Engineer: The target is a Fur family nickel uptake regulator from Actinomycetes: METRPAPEATAEPADGGPSALRRTLHQRGLRMTPQRQLVLDAVRDLGHATPEQICTRVQSAAPAVNITTVYRTLDLLERIGLVRHTHLGHGAPTYSEQEHQHVHLVCHSCGKVTESPTDLMDGLAARLLAESDFVLDPSHVALSGRCRGCRDEEEEQS

The starting design is an 89-residue minibinder: SPFDEAELARLLRRFAEALASGDDRAAFKALDQIHRYIYRAREDGDPERLARSRRRLERLLRRVRRSGKGPDDDAVFLADFFQRFLAPQ

This is the structural model for those sequences.
Amino acid sequence: METRPAPEATAEPADGGPSALRRTLHQRGLRMTPQRQLVLDAVRDLGHATPEQICTRVQSAAPAVNITTVYRTLDLLERIGLVRHTHLGHGAPTYSEQEHQHVHLVCHSCGKVTESPTDLMDGLAARLLAESDFVLDPSHVALSGRCRGCRDEEEEQS
Amino acid sequence: SPFDEAELARLLRRFAEALASGDDRAAFKALDQIHRYIYRAREDGDPERLARSRRRLERLLRRVRRSGKGPDDDAVFLADFFQRFLAPQ
């Protein structure tokens, strides 16, 4: 039986919320699971945490989640850009939430701003480096254009 | 001594065996001990010893990958996962 909440009635959070995780996974052909959300929530709540600490936090809410599931989820979340790891001393690496970096898409007709992940720019960044010897900083990019609604209105007027 | 290459080899075998038997607790314990070993080798400040230890670990992880059933195998996954933590920070 399919759930059918009506999320379109409310503005989605800009980053990090359950809807953002679901959208990021959906864009990559992946499903949200309660386990994936619990792991991401644990990373956020702890700030900086080892996989063991994350697993303990997740298991306090869902005791049946095994350690390998936590590791696979951390790997997934890192590959899609929501968490990162670092080594802060002795022991296992520490995970933290990836600081949100977004490309801003600005409609010059209505002023609406849409945020997109910085990997949208990967192809452009490679070409700028190869063809212009320029290192793009994708976290400081704003792209101007027209949103779908404004394009549709302009087509009616031409 | 705090650095024992034979101990690393034993820990990697215990890790692979725990994964094959589905013993997640034993696998996690072996992983924690392997992490501690790797960090002690980095702290030594001996680049040649660290390079030797890294090469030995890579060879052992390749054996785990060859004996595994592909990317969905938990032993192969964890071997690849921990390979990433050998890179310098």

Where do they meet?

Analyst: Every structure and every effect on binding here is computed, not measured. The site spans the target's helical residues E52, I67, T68, Y71, R72 and D75, strand residue H85, and a loop from H87 to P93. The binder covers it with helix 2, carrying F28, L31, H35 and Y39, and helix 4, carrying D74, F77, F81, R84 and F85.

Engineer: Would the binder mutation F77Y make binding weaker or stronger?

Analyst: Weaker, the prediction says. F77 rests against target Y71, R72 and D75, and with tyrosine the design has no reliable placement. The added hydroxyl may be hard to accommodate there.

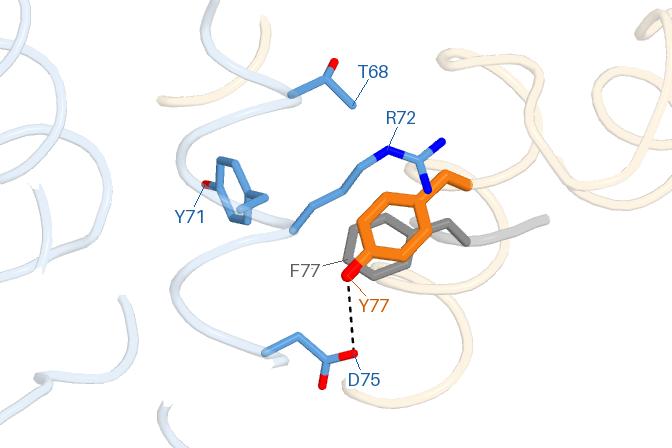
F77Y, with the old side chain gray, the new one orange, and target T68, Y71, R72 and D75 blue. Each close-up shows one of several predicted models, with close polar atoms joined by dashes; only those that persist from model to model count as bonds in the text.

Engineer: Does combining D24E, F28L, F77A and F82Y reduce binding?

Analyst: Yes, predicted binding falls. Binder D24 only grazes target N66 and I67, as F82 does target Y71, but F28 lies against target E52 and I67. Removing the rings of both F28 and F77 plausibly costs packing, although no dependable pose emerges and no single mutation can be blamed.

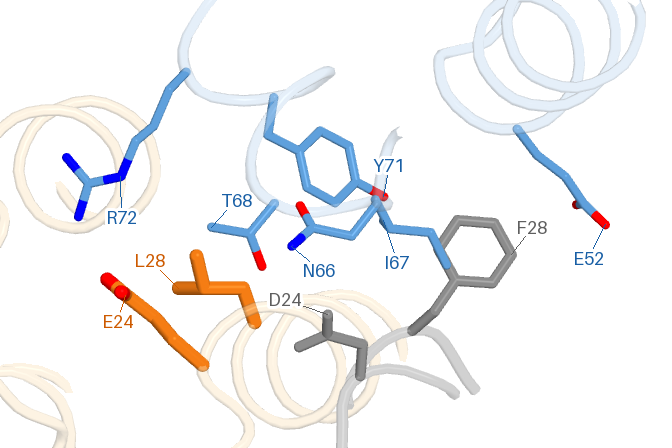
F28L and D24E overlaid on the earlier pose, near target E52, N66, I67 and T68.

Engineer: Is complex formation favoured or disfavoured by D24S with D73Q?

Analyst: Disfavoured, as modelled. D24 sits lightly by target N66 and I67, and D73 by target R72. Both mutations remove a negative charge, but such faint contacts explain little, and the new ones are uncertain.

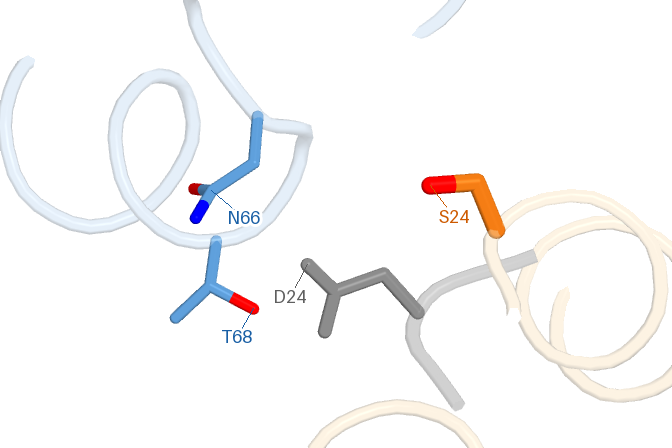
D24S overlaid on the earlier pose, beside target N66 and T68.

Engineer: Would a design with R84V and F85Y bind more weakly or more strongly?

Analyst: More weakly, by prediction. Binder R84 forms salt bridges with target D75 and E78, while F85 meets target H85, H87 and P93. Valine cannot pair with acids, and tyrosine adds a polar tip. Either could matter, since the design finds no clear pose.

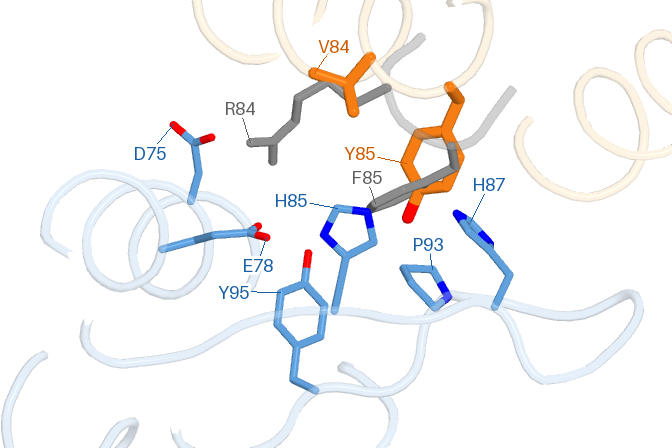
R84V and F85Y among target D75, E78, H85, H87 and P93.

Engineer: Does F77M reduce binding?

Analyst: Yes, it is expected to. Methionine is hydrophobic but flexible, and its placement against target Y71, R72 and D75 is unresolved. As tyrosine also loses, I infer that this spot prefers a flat ring without a polar group.

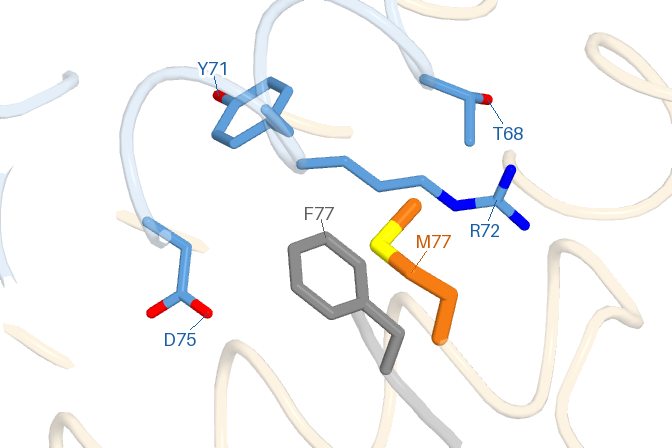
F77M beside target T68, Y71, R72 and D75.

Engineer: Do K29R and F85M together favour or disfavour the complex?

Analyst: They favour it in the prediction, so this design becomes the incumbent, the best so far and the base for further mutations. Binder M85 keeps the phenylalanine's contacts with target H85 and P93 but gives up H87. Position 29 has no lasting contact as either lysine or arginine. Elsewhere, binder D24 gains a hydrogen bond to target T68, and binder R25 gains one to target Q59, along with packing against I67. A flexible methionine may let the helices settle differently, but neither mutation is tested alone.

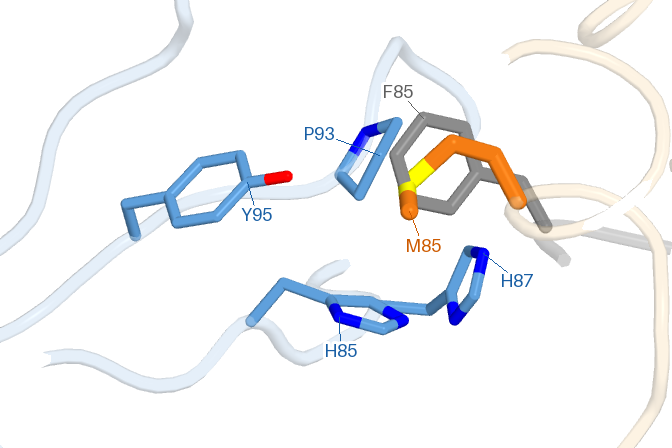
F85M beside target H85, H87, P93 and Y95.

Engineer: Would R25L bind more weakly than the incumbent, or more strongly?

Analyst: More weakly, as computed. R25 makes a salt bridge with target E52 besides its contacts with Q59 and I67. Leucine can supply neither charge nor a side-chain hydrogen bond, and the pose becomes uncertain. This incumbent seems to depend on those polar links.

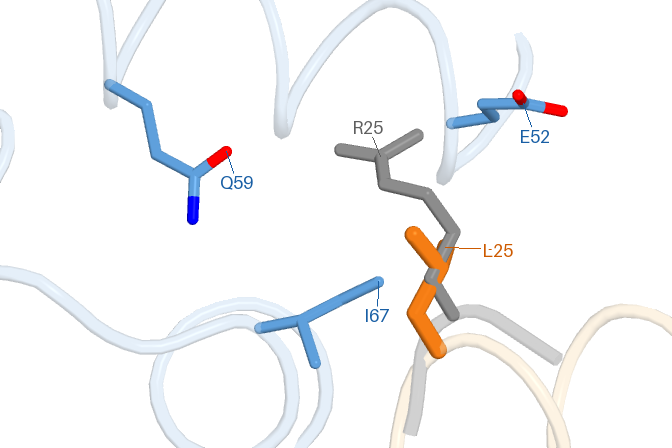
R25L beside target E52, Q59 and I67.

Engineer: Does Y39E with E43K reduce binding?

Analyst: Yes, modelled binding drops. Y39 leans on target H90, whereas E39 only brushes target G91. E43 has a faint contact with H90 that K43 does not sustain. Binder R25 also loses its packing with target I67, as does binder Q89 with target H85, so the cost may be spread across the interface.

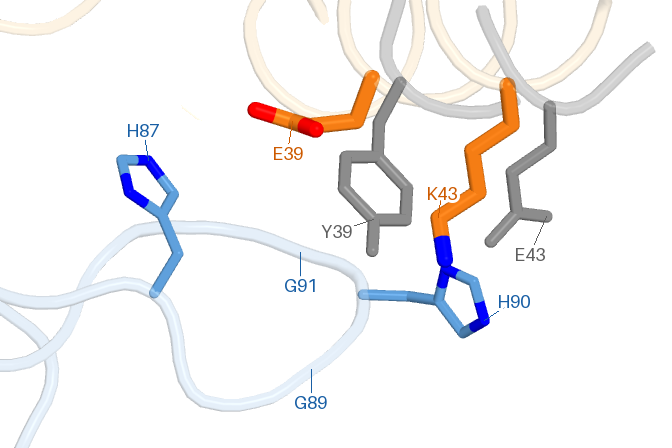
Y39E and E43K near target H87, G89, H90 and G91.

Engineer: Is the complex favoured or disfavoured when Y39E comes with R36G?

Analyst: Disfavoured, the prediction says, with no trustworthy pose. R36 skims target H90 and G91, and the Y39 ring that meets H90 is again removed. Glycine also tends to loosen a helix, which could contribute.

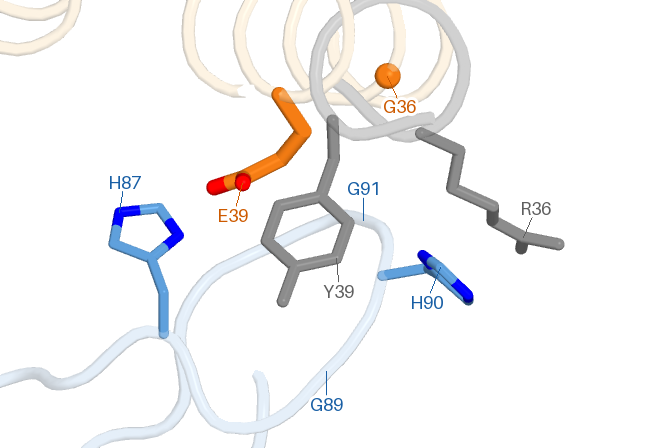
R36G and Y39E near target H87, G89, H90 and G91.

Engineer: Would R25Y with D74S make binding weaker or stronger?

Analyst: Far weaker, by prediction. R25 pairs with target E52, while D74 pairs with target R72 and lies against T68. Neither replacement is charged, and the binder cannot be placed reliably. Losing salt bridges on both helices at once may explain the size of the drop.

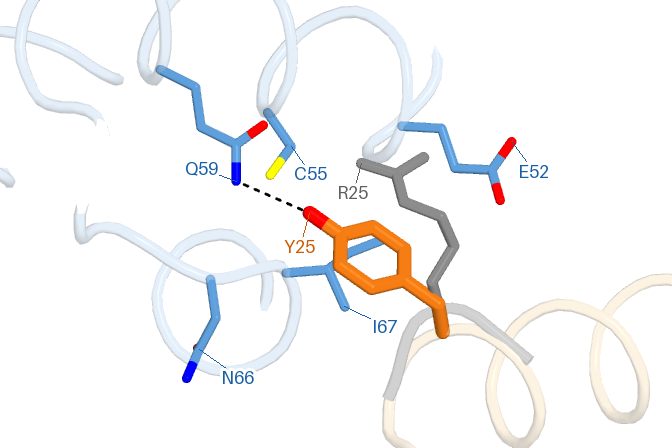
R25Y near target E52, Q59 and I67.

Engineer: Does L31K reduce binding?

Analyst: No, it greatly increases predicted binding, and this design becomes the incumbent. L31 touches target Y71 in the starting design but has no persistent contact once K29R and F85M are in. K31 lies against Y71. Lysine's long carbon chain can run along an aromatic ring while its charged tip stays exposed, which may be the advantage.

Other contacts shift too. Binder R29 gains a salt bridge with target E52, and binder D32 and R36 settle against target A92 and H90 respectively. Meanwhile, binder R25 lets go of target Q59 and I67, and binder Q89 loses a hydrogen bond to target H85.

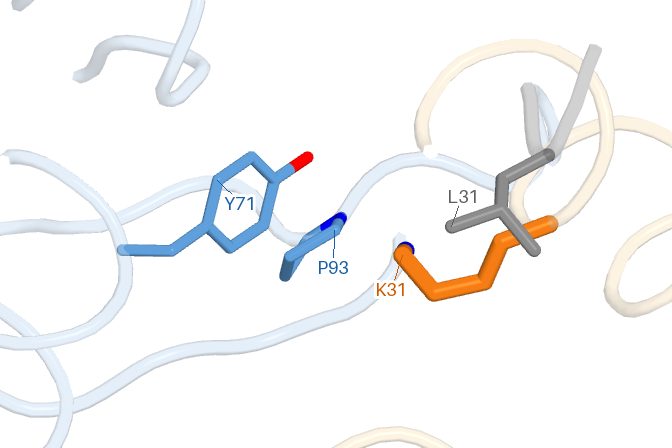
L31K beside target Y71 and P93.

Engineer: Is complex formation favoured or disfavoured by F28D, D32M, R36Y and D72I?

Analyst: Strongly disfavoured, as modelled. F28 covers target I67, T68 and Y71, and D32 meets target G91 and A92. R36 hydrogen-bonds to the backbone of target H90, and D72 has a backbone hydrogen bond with target R72. Putting a charge on the patch under F28 looks costly, but with simultaneous mutations and no settled pose, that is only a suspicion.

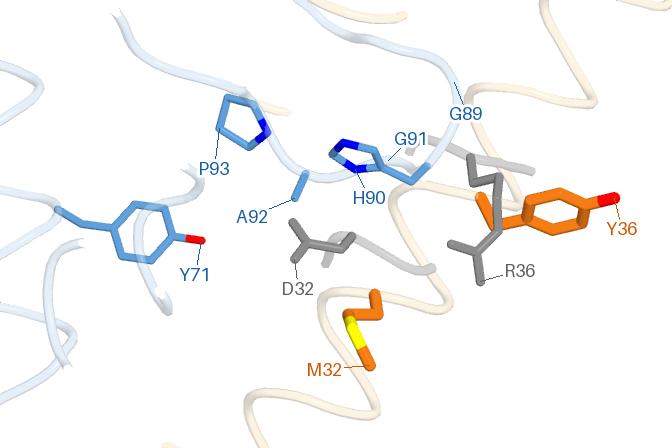
D32M and R36Y overlaid on the earlier pose, near target Y71, H90, G91 and A92.

Engineer: Would F28I with D32H bind more weakly or more strongly?

Analyst: Much more weakly, according to the prediction, and the new contacts are unresolved. Isoleucine stays hydrophobic but lacks the broad ring that spans target I67, T68 and Y71. Histidine may crowd target G91 and A92, where the smaller aspartate fits. The effects cannot be separated.

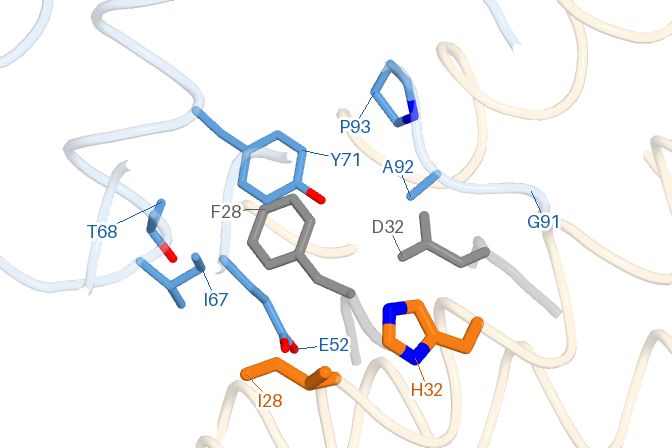
F28I and D32H overlaid on the earlier pose, near target I67, T68, Y71, G91 and A92.

Engineer: Does H35F reduce binding?

Analyst: Yes, computed binding falls sharply. Binder H35 sits against target H87, and phenylalanine leaves the design without a convincing pose. Since this mutation comes alone, it suggests that histidine's smaller size or its polarity matters beside the target loop.

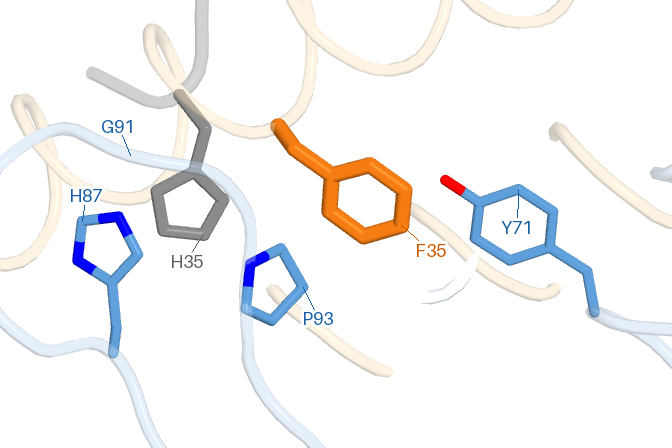
H35F among target Y71, H87, G91 and P93.

Engineer: Do R25L, Y39E, P88T and Q89V together favour or disfavour the complex?

Analyst: They are predicted to favour it, and all four pass into the new incumbent. Position 25 trades its salt bridge with target E52 for leucine packing against E52 and I67. Y39 has no stable contact by this stage, and E39 just brushes target H87, G89 and G91. Binder positions 88 and 89 hold no regular contact before or after.

R25L loses on its own earlier, but binder R29 now pairs with target E52, which may free position 25 to be hydrophobic. Likewise, Y39E no longer sacrifices packing against target H90. Both readings are inferences, since the mutations arrive together.

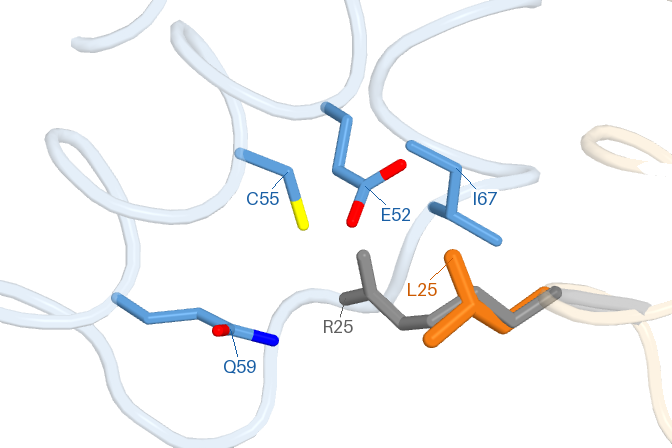
R25L near target E52, C55, Q59 and I67.

Engineer: Would L25F, F28M, D32I and D72E make binding weaker or stronger?

Analyst: Far weaker, as modelled, with no firm placement. L25 and F28 share target I67, and enlarging one while removing the other's ring may spoil that fit. Isoleucine also brings a branched, nonpolar group to where D32 meets target G91 and A92. D72's link to target R72 is a backbone hydrogen bond, which says little about glutamate's effect.

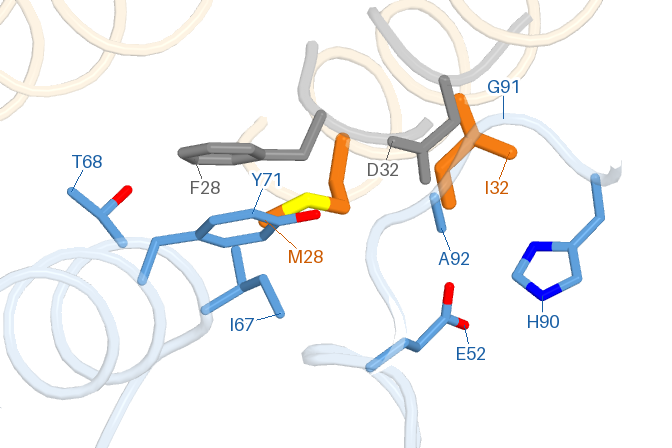
F28M and D32I overlaid on the earlier pose, near target I67, T68, Y71, G91 and A92.

Engineer: Does D23N with D73E reduce binding?

Analyst: Yes, the predicted loss is large. Position 23 makes no consistent contact either way. D73 only grazes target R72, while the longer E73 forms a salt bridge with it. Binder D32 gains packing and a hydrogen bond with target Y71, and binder R84 comes against target R79. However, binder D24 loses its hydrogen bond to target T68, and L25 and F28 lose their packing with target E52 and I67 respectively. The new contacts apparently cannot make up for loosening the start of helix 2.

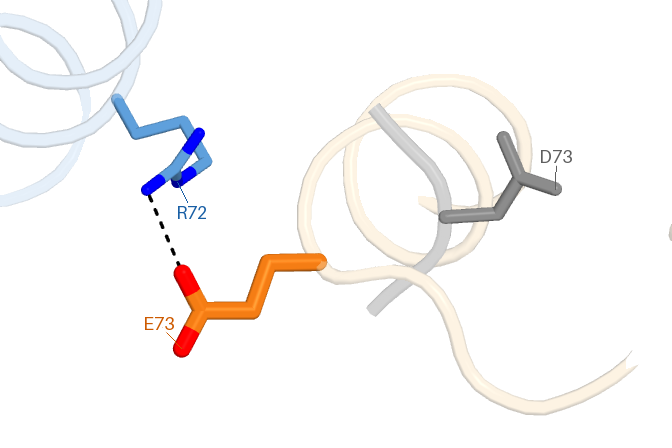
D73E beside target R72.

Engineer: Which design is best overall?

Analyst: The one carrying R25L, K29R, L31K, Y39E, F85M, P88T and Q89V. Its interface is modelled with confidence, and it is predicted to bind far better than the start. Its sequence is: SPFDEAELARLLRRFAEALASGDDLAAFRAKDQIHRYIERAREDGDPERLARSRRRLERLLRRVRRSGKGPDDDAVFLADFFQRMLATV

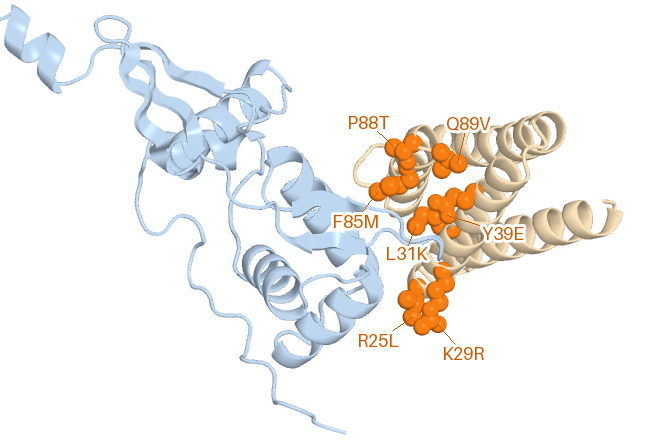
The whole final complex, with the target pale blue, the binder pale orange and side chains that differ from the start as orange spheres.

Engineer: What does this target want from a binder?

Analyst: The predictions favour surrounding target Y71 with phenylalanines at binder positions 28, 77 and 81, plus lysine at 31. Single mutations support K31 and F77, while the case for F81 rests on contacts alone. Around that centre they favour complementary charges: binder R29 with target E52, binder D74 with target R72, and binder R84 with target D75. Binder D24 adds a hydrogen bond to target T68.

Along the target loop, the preferred design keeps polar D32, H35 and R36, with flexible M85 against target H85 and P93. Leucine at binder position 25 appears acceptable when target E52 has another charged partner.

The predictions argue against tyrosine or methionine at 77, phenylalanine at 35, and combinations that remove F28's ring or leave those salt bridges unreplaced. They also disfavour gaining a salt bridge at the edge if helix 2 loses contacts with target E52, I67 and T68.